Biochemist: The target is a DUF6455 domain-containing protein from Hyphomicrobiales.

Target sequence: MGIFARIADRMDRQSGLMGAMLKRRHVDLENLVGAGSDMQMGAAIRSCMACRSSGECQNWLESDDGTEPDFCPNARFFDQYAK

Starting binder: DKPEKLIEKFIDRMREKYPDIDIDLDIDEDEITLILEDEDGDVEIELIFRLDENGKIKRMDMRVKMDDDADDDKIERMMDVAMISVSFMYIVFQ

In silico complex, binder last:
């Protein structure tokens, strides 16, 4: 029972970070949903859930220095679907 | 309306990919509820998303109900579907 609460907390945190990353990288959400991208999207989500760089992600999102998010395993995925 | 349309389209695709999982989506003004239930009714996952006045997700709550003899592989599969769904909700409602 306690394990599900920990899983939910992680889903909440990592999903929020992924959403913010997609927004800041100007990812085209209609392209993600309307294209045959389900396998890539699932892989990106799994990578974010397993990510050990959440602190770096949050710091980067709070900054405005124009750097590339080199820490992120999904950086190429964001670039592929960026407008 | 655009986020709600994207979510409904995503859920339809999830229903196609996971026909053994019953997915019930309820969209309200400040709350979205997603209920996942396996075809045998052994495992149920309820996901509740609270929205703020700007339509952004304020928080997510997850409740898991399962029979004592629920199969571990089934639970793991249901949790994978929940993970994908939660992530997509945050992607759309940011």
């Amino acid at each position: 029972m306690g394990i599900f609460a920990r899983i939910a907390d992680r889903m909440d945190r990592q999903s929020g970070l992924m959403g913010a990353m997609l927004k800041r990288r100007h990812v085209d959400l209609e392209n993600l949903v309307g294209a045959g991208s389900d396998m890539q999207m699932g892989a990106a989500i799994r990578s974010c859930m397993a990510c050990r760089s959440s602190g770096e992600c949050q710091n980067w999102l709070e900054s405005d220095d124009g750097t590339e998010p080199d820490f992120c395993p999904n950086a190429r995925f964001f670039d592929q679907y960026a407008k | 309306d655009k986020p709600e349309k994207l979510i409904e389209k995503f859920i339809d695709r999830m229903r196609e990919k996971y026909p053994d999982i019953d997915i019930d989506l309820d969209i309200d003004e400040d709350e979205i509820t997603l209920i996942l239930e396996d075809e045998d009714g052994d495992v149920e996952i309820e996901l509740i998303f609270r929205l703020d006045e700007n339509g952004k997700i304020k928080r997510m709550d997850m409740r898991v109900k399962m029979d004592d003899d629920a199969d571990d592989d089934k639970i793991e599969r249901m949790m994978d579907v929940a993970m994908i769904s939660v992530s997509f909700m945050y992607i759309v409602f940011q």

Structural biologist: The structures and binding effects here are predictions from modelled interfaces, not measurements.

Biochemist: Do L6I, K56R, I84F and I91E make the binder stick better?

Structural biologist: No, predicted binding worsens, and the starting design remains the parent. The mutant has no reliable pose. Binder I91 normally nestles against target M18, L22 and L29, where a charge is probably costly, though the other mutations may contribute.

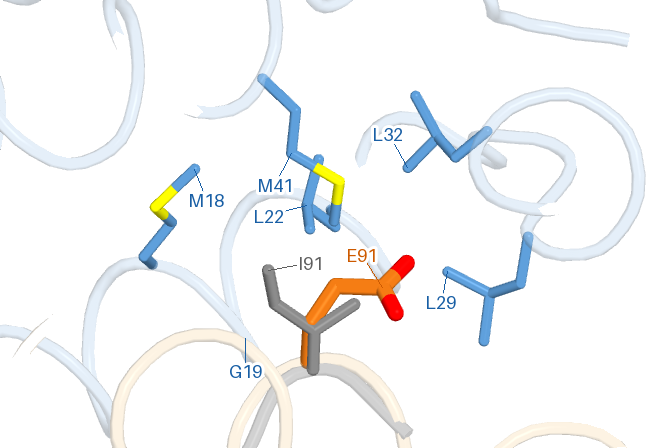
I91E overlaid on the parent's pose near target M18, L22 and L29, with the old side chain gray, the new orange and target residues blue. The close-ups each come from a single predicted structure, whose polar contacts are dashed; only those that persist from model to model count as bonds in the text.

Biochemist: How would you classify the effect of V86T with Y90K?

Structural biologist: Predicted binding increases, making this the parent. On the binder's second helix, T86 keeps valine's contact with target M11. K90 replaces tyrosine's hydrogen bond to target D12 with a salt bridge, and binder D80 pairs with target R46. Complementary charges plausibly help.

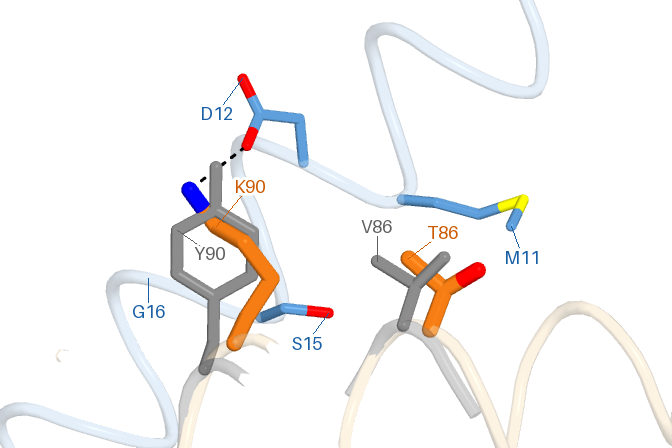
Y90K and V86T with target M11, D12, S15 and G16.

Biochemist: Could S87Q with K90M give a tighter hold?

Structural biologist: No, a far looser predicted hold, with no dependable pose. Methionine cannot form the salt bridge to target D12, and glutamine brings a longer polar group beside target I45. Either could be responsible.

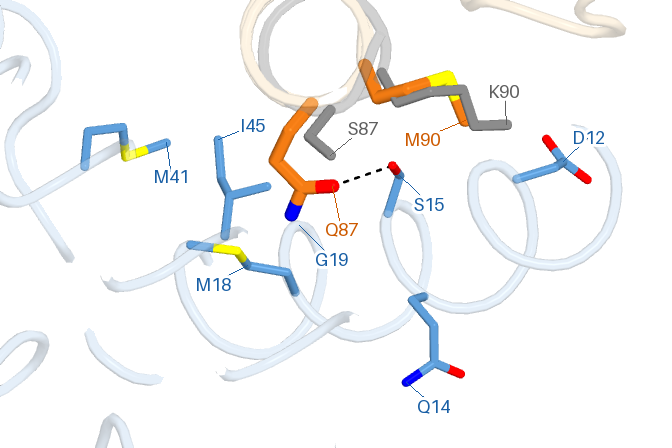
S87Q and K90M near target D12, S15 and I45.

Biochemist: Do K2R, I84N, S87A and F93Y improve binding?

Structural biologist: Yes, in the prediction, and all carry forward. Binder A87 still touches target I45, and its backbone hydrogen-bonds to target S15. N84 keeps I45 but loses target G42, while positions 2 and 93 make no lasting contact. Alanine's preference for helices may help.

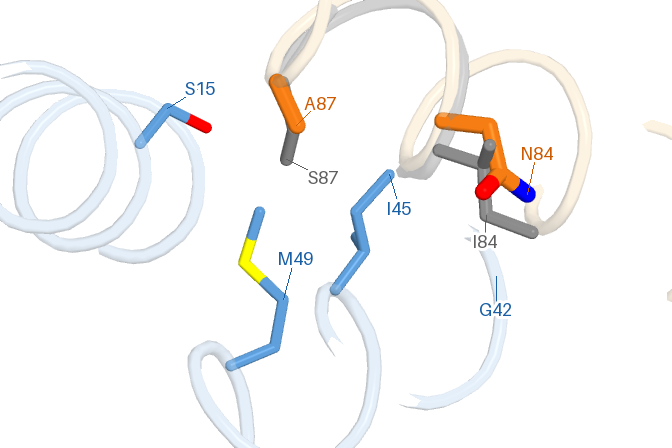
S87A and I84N with target S15, G42 and I45.

Biochemist: How do R13Y and M62K affect binding?

Structural biologist: It decreases sharply in the model, which finds no convincing pose. Tyrosine removes the first helix's salt bridge to target D38. Lysine puts a charge on the fourth strand, where methionine covered target F4, I7 and A8. Both look unfavorable.

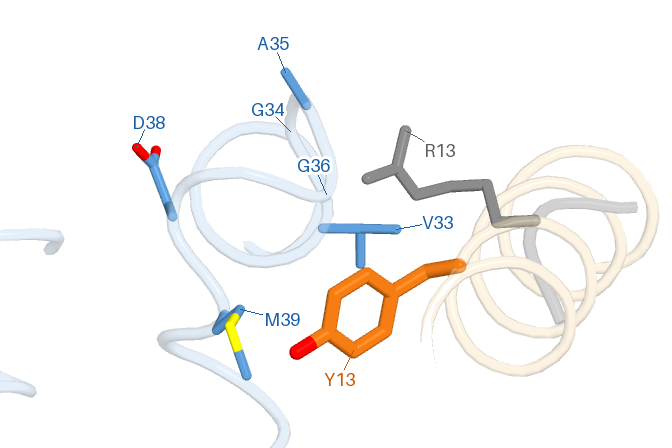
R13Y near target V33, G34 and D38.

Biochemist: Could M60S with V64D tighten the grip?

Structural biologist: No, the computed grip loosens. On that same strand, S60 gives up methionine's contacts with target A8, M11 and D12, and D64 leaves target F4, merely grazing G2. Short polar side chains seem poor cover for this greasy surface.

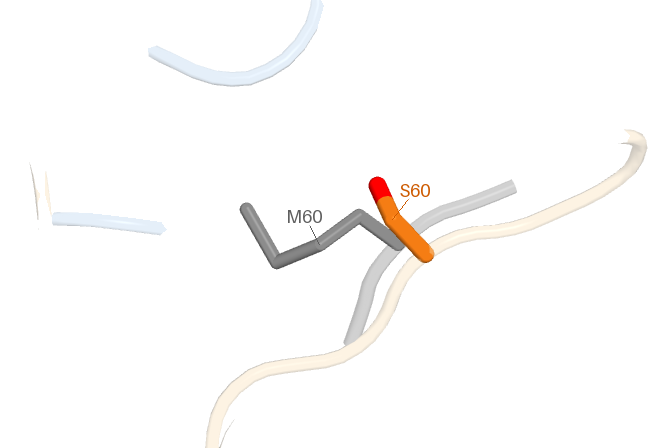
M60S with the old binder overlaid on the new pose, and no target residue near enough to draw.

Biochemist: Does R59K with N84Q make it stick better?

Structural biologist: Yes, predicted binding improves, giving a new parent. Binder K59 loses arginine's faint contact with target D12, and Q84 touches target I45 as asparagine did. Elsewhere, binder L6, M79 and I91 gain contact with target E30, I7 and G19, respectively. The mutated residues' own contacts explain little.

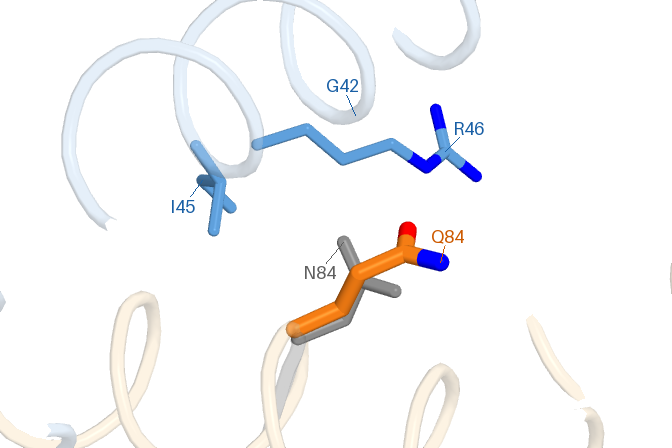
N84Q with target G42, I45 and R46.

Biochemist: Where would you place M66K with I91M?

Structural biologist: Under decreased predicted binding. Binder K66 loses methionine's contact with target F4. M91 keeps target M18, L22 and L29, trading G19 for I45. Uncovering the phenylalanine seems the likelier cost.

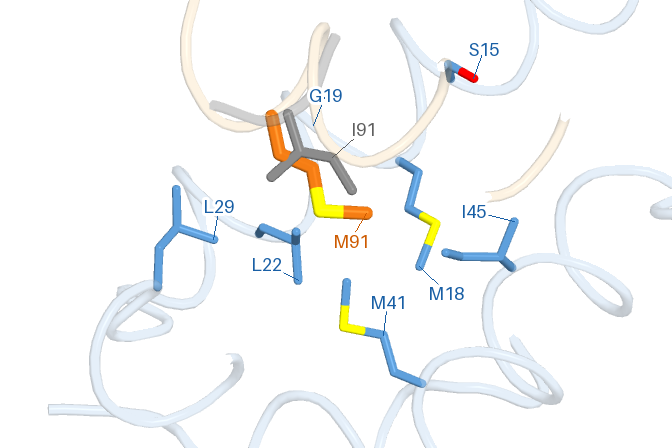
I91M with target M18, L22, L29 and I45.

Biochemist: Might M83Y with I91N hold more tightly?

Structural biologist: No, the modelled hold is much weaker. Binder Y83 keeps target M49 but exchanges I45 and R46 for M11. N91 loses target M18 and G19, and its amide probably suits the remaining leucines poorly. The binder's strand also loses some packing.

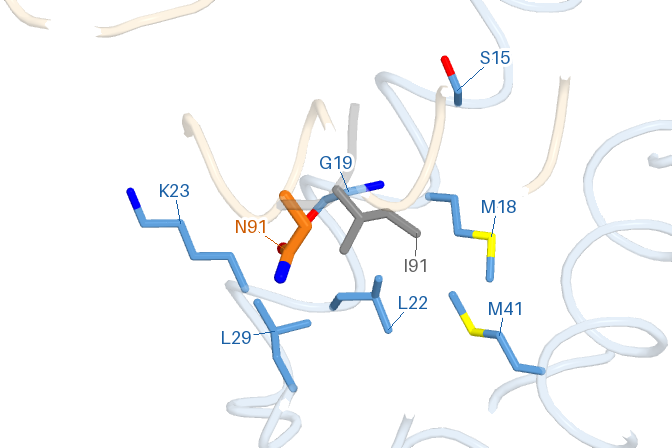
I91N with target M18, G19, L22 and L29.

Biochemist: Is binding better with M83R and Q84N?

Structural biologist: No, it is predicted to be worse. Binder R83 also trades target I45 and R46 for M11, while N84 retains I45. Binder M79 loses target I7, and binder D1 approaches the similarly charged target E30. This mutant cannot separate the two mutations.

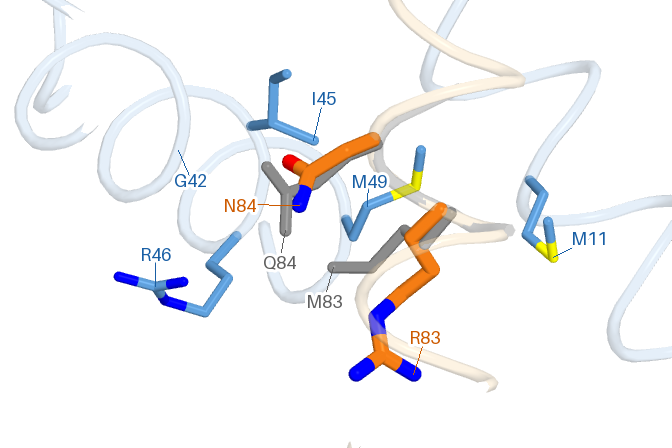
M83R and Q84N with target M11, I45, R46 and M49.

Biochemist: How do you classify V81A with I91M?

Structural biologist: As a predicted increase, so both are kept. Position 81 has no stable target contact either way. Binder M91 again reaches target I45, while binder L6 gains target L29 and binder F10 gains target M41. Flexible methionine may fit this hydrophobic patch well, which casts further suspicion on M66K earlier.

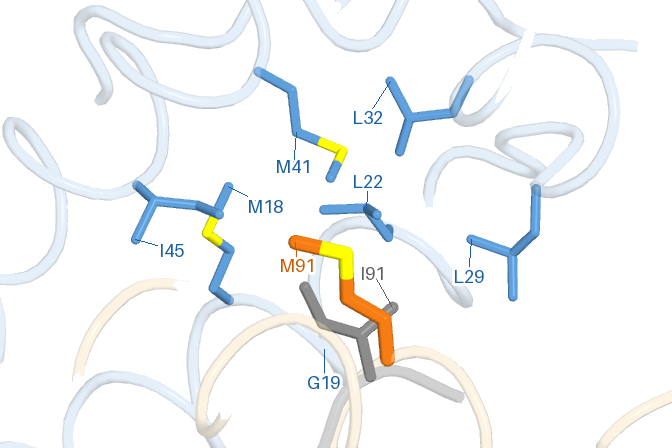
I91M with target M18, L22, L29, M41 and I45.

Biochemist: Could R13A with M66Q strengthen the hold?

Structural biologist: No, the predicted hold slackens. Binder R13 hydrogen-bonds to the backbone of target V33 and G34 and pairs with D38, whereas alanine only brushes D38. Binder Q66 scarcely reaches target F4. Both losses probably count.

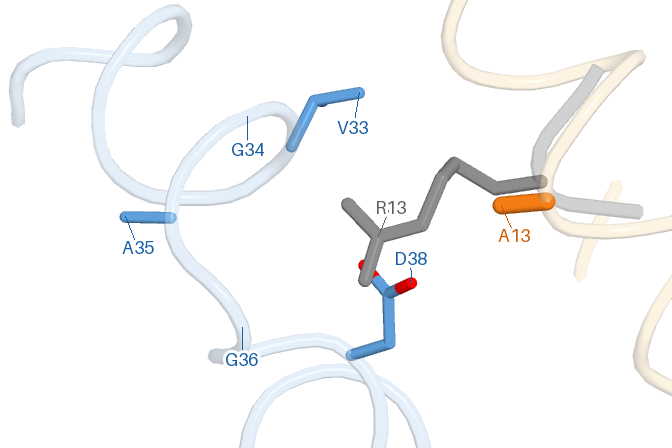
R13A with target V33, G34 and D38.

Biochemist: Do R13E, K59Y, A82K and M83L help it stick?

Structural biologist: No, predicted binding is far worse, and no trustworthy pose emerges. Binder E13 would face target D38, turning attraction into repulsion. That is a likely cause, but K82 also brings charge near target M11, and the other mutations cannot be cleared.

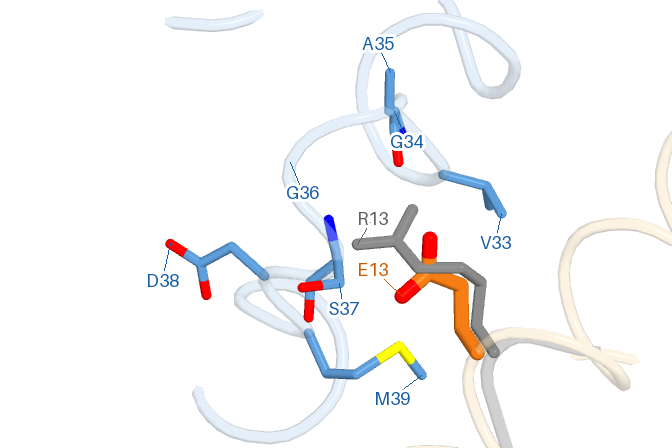
R13E near target V33, G34 and D38.

Biochemist: What is the effect of M83R with Q94N?

Structural biologist: Predicted binding is essentially unchanged, so the parent stays. Binder R83 shifts toward target M11 as before. At the binder's tip, N94 swaps packing against target G19 and K23 for a hydrogen bond to G19's backbone. Arginine seems tolerable, perhaps because its long stem still packs against methionines.

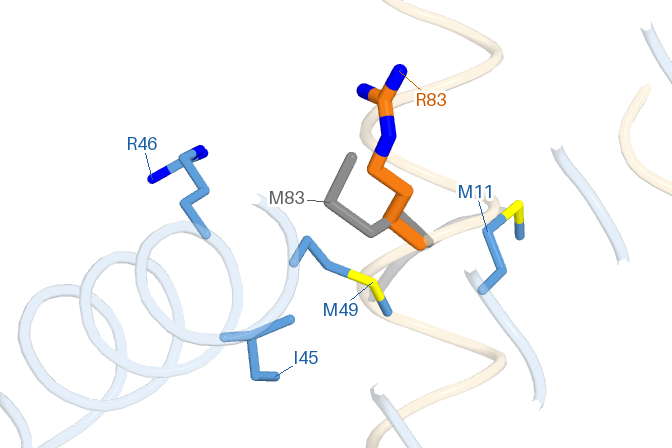
M83R with target M11, I45, R46 and M49.

Biochemist: Could L6M, D71S, M83R and Q84I give a firmer grip?

Structural biologist: No, a far weaker one is predicted. Binder M6 keeps leucine's contacts, R83 behaves as before, and position 71 stays off the interface. I84 still touches target G42 and I45 but cannot make glutamine's hydrogen bond to the G42 backbone, which may matter.

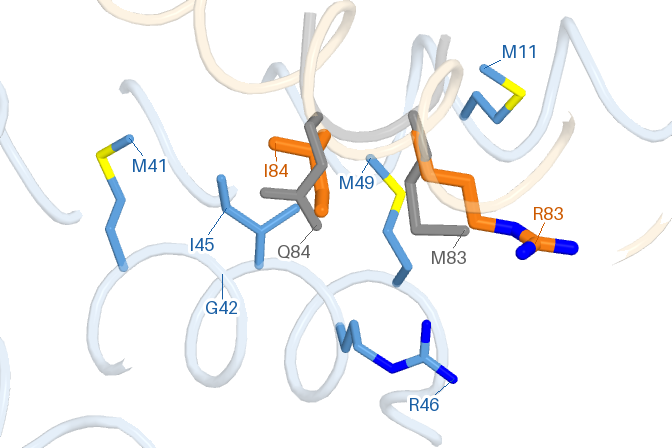
M83R and Q84I with target M11, G42, I45 and M49.

Biochemist: Do L6M and M83R alone improve binding?

Structural biologist: No, predicted binding stays roughly level, and neither is kept. Binder M6 covers target L29, E30 and V33 like leucine, and R83 rests on target M11 and M49. The previous drop therefore points to D71S, Q84I or both, with Q84I likelier because it faces the target.

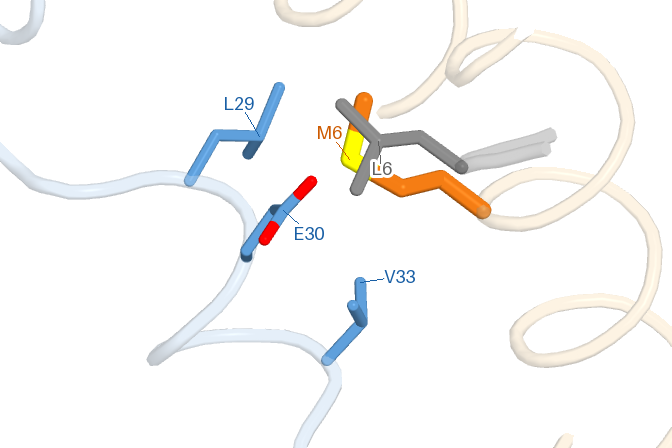
L6M with target L29, E30 and V33.

Biochemist: How would you classify R13K with A87F?

Structural biologist: Predicted binding increases, and both are kept. Binder K13 preserves the salt bridge to target D38 and the hydrogen bond to V33's backbone. F87 loses alanine's backbone bond but spreads beyond target I45 to Q14, S15, M18, C48 and M49. The ring appears to fill space alanine left empty, although its effect is not isolated.

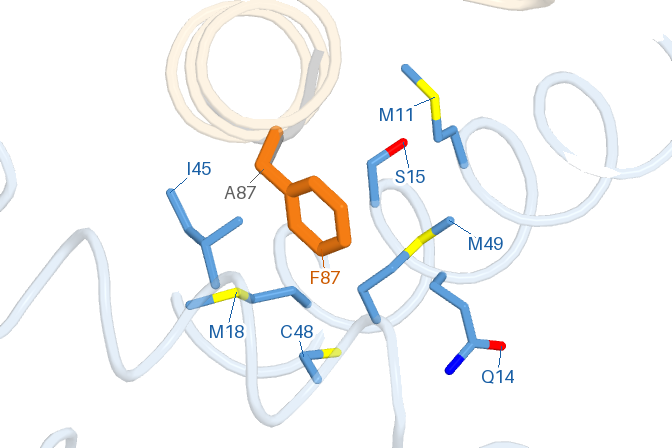
A87F with target Q14, S15, M18, I45, C48 and M49.

Biochemist: Which design comes out best overall?

Structural biologist: That last mutant, which has a confidently modelled interface and is predicted to bind far better than the start.

Final binder: DRPEKLIEKFIDKMREKYPDIDIDLDIDEDEITLILEDEDGDVEIELIFRLDENGKIKKMDMRVKMDDDADDDKIERMMDAAMQSTFFMKMVYQ

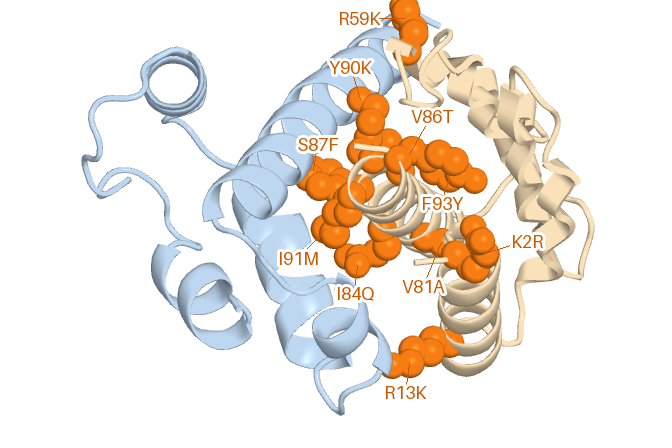
The final complex, with the target pale blue, the binder pale orange and side chains differing from the start as orange spheres.

Biochemist: What does this target want from a binder?

Structural biologist: The predictions favor broad hydrophobic cover flanked by complementary charges. On the binder's strand, M60, M62, V64 and M66 cover the patch around target F4, A8 and M11. On its second helix, F87 and M91 meet target M18 and I45, with M83 alongside, where arginine can be tolerated but shows no benefit. Binder position 6 takes leucine or methionine against target L29 and V33.

Around that core, the models favor positive side chains at binder positions 13 and 90, facing target D38 and D12, an aspartate at 80 facing target R46, and glutamine at 84 for target G42's backbone. They argue against polar or charged replacements in the strand's hydrophobic patch or at 91, and against removing the positive charges at 13 and 90. Since the mutations come in groups, these preferences remain inferences.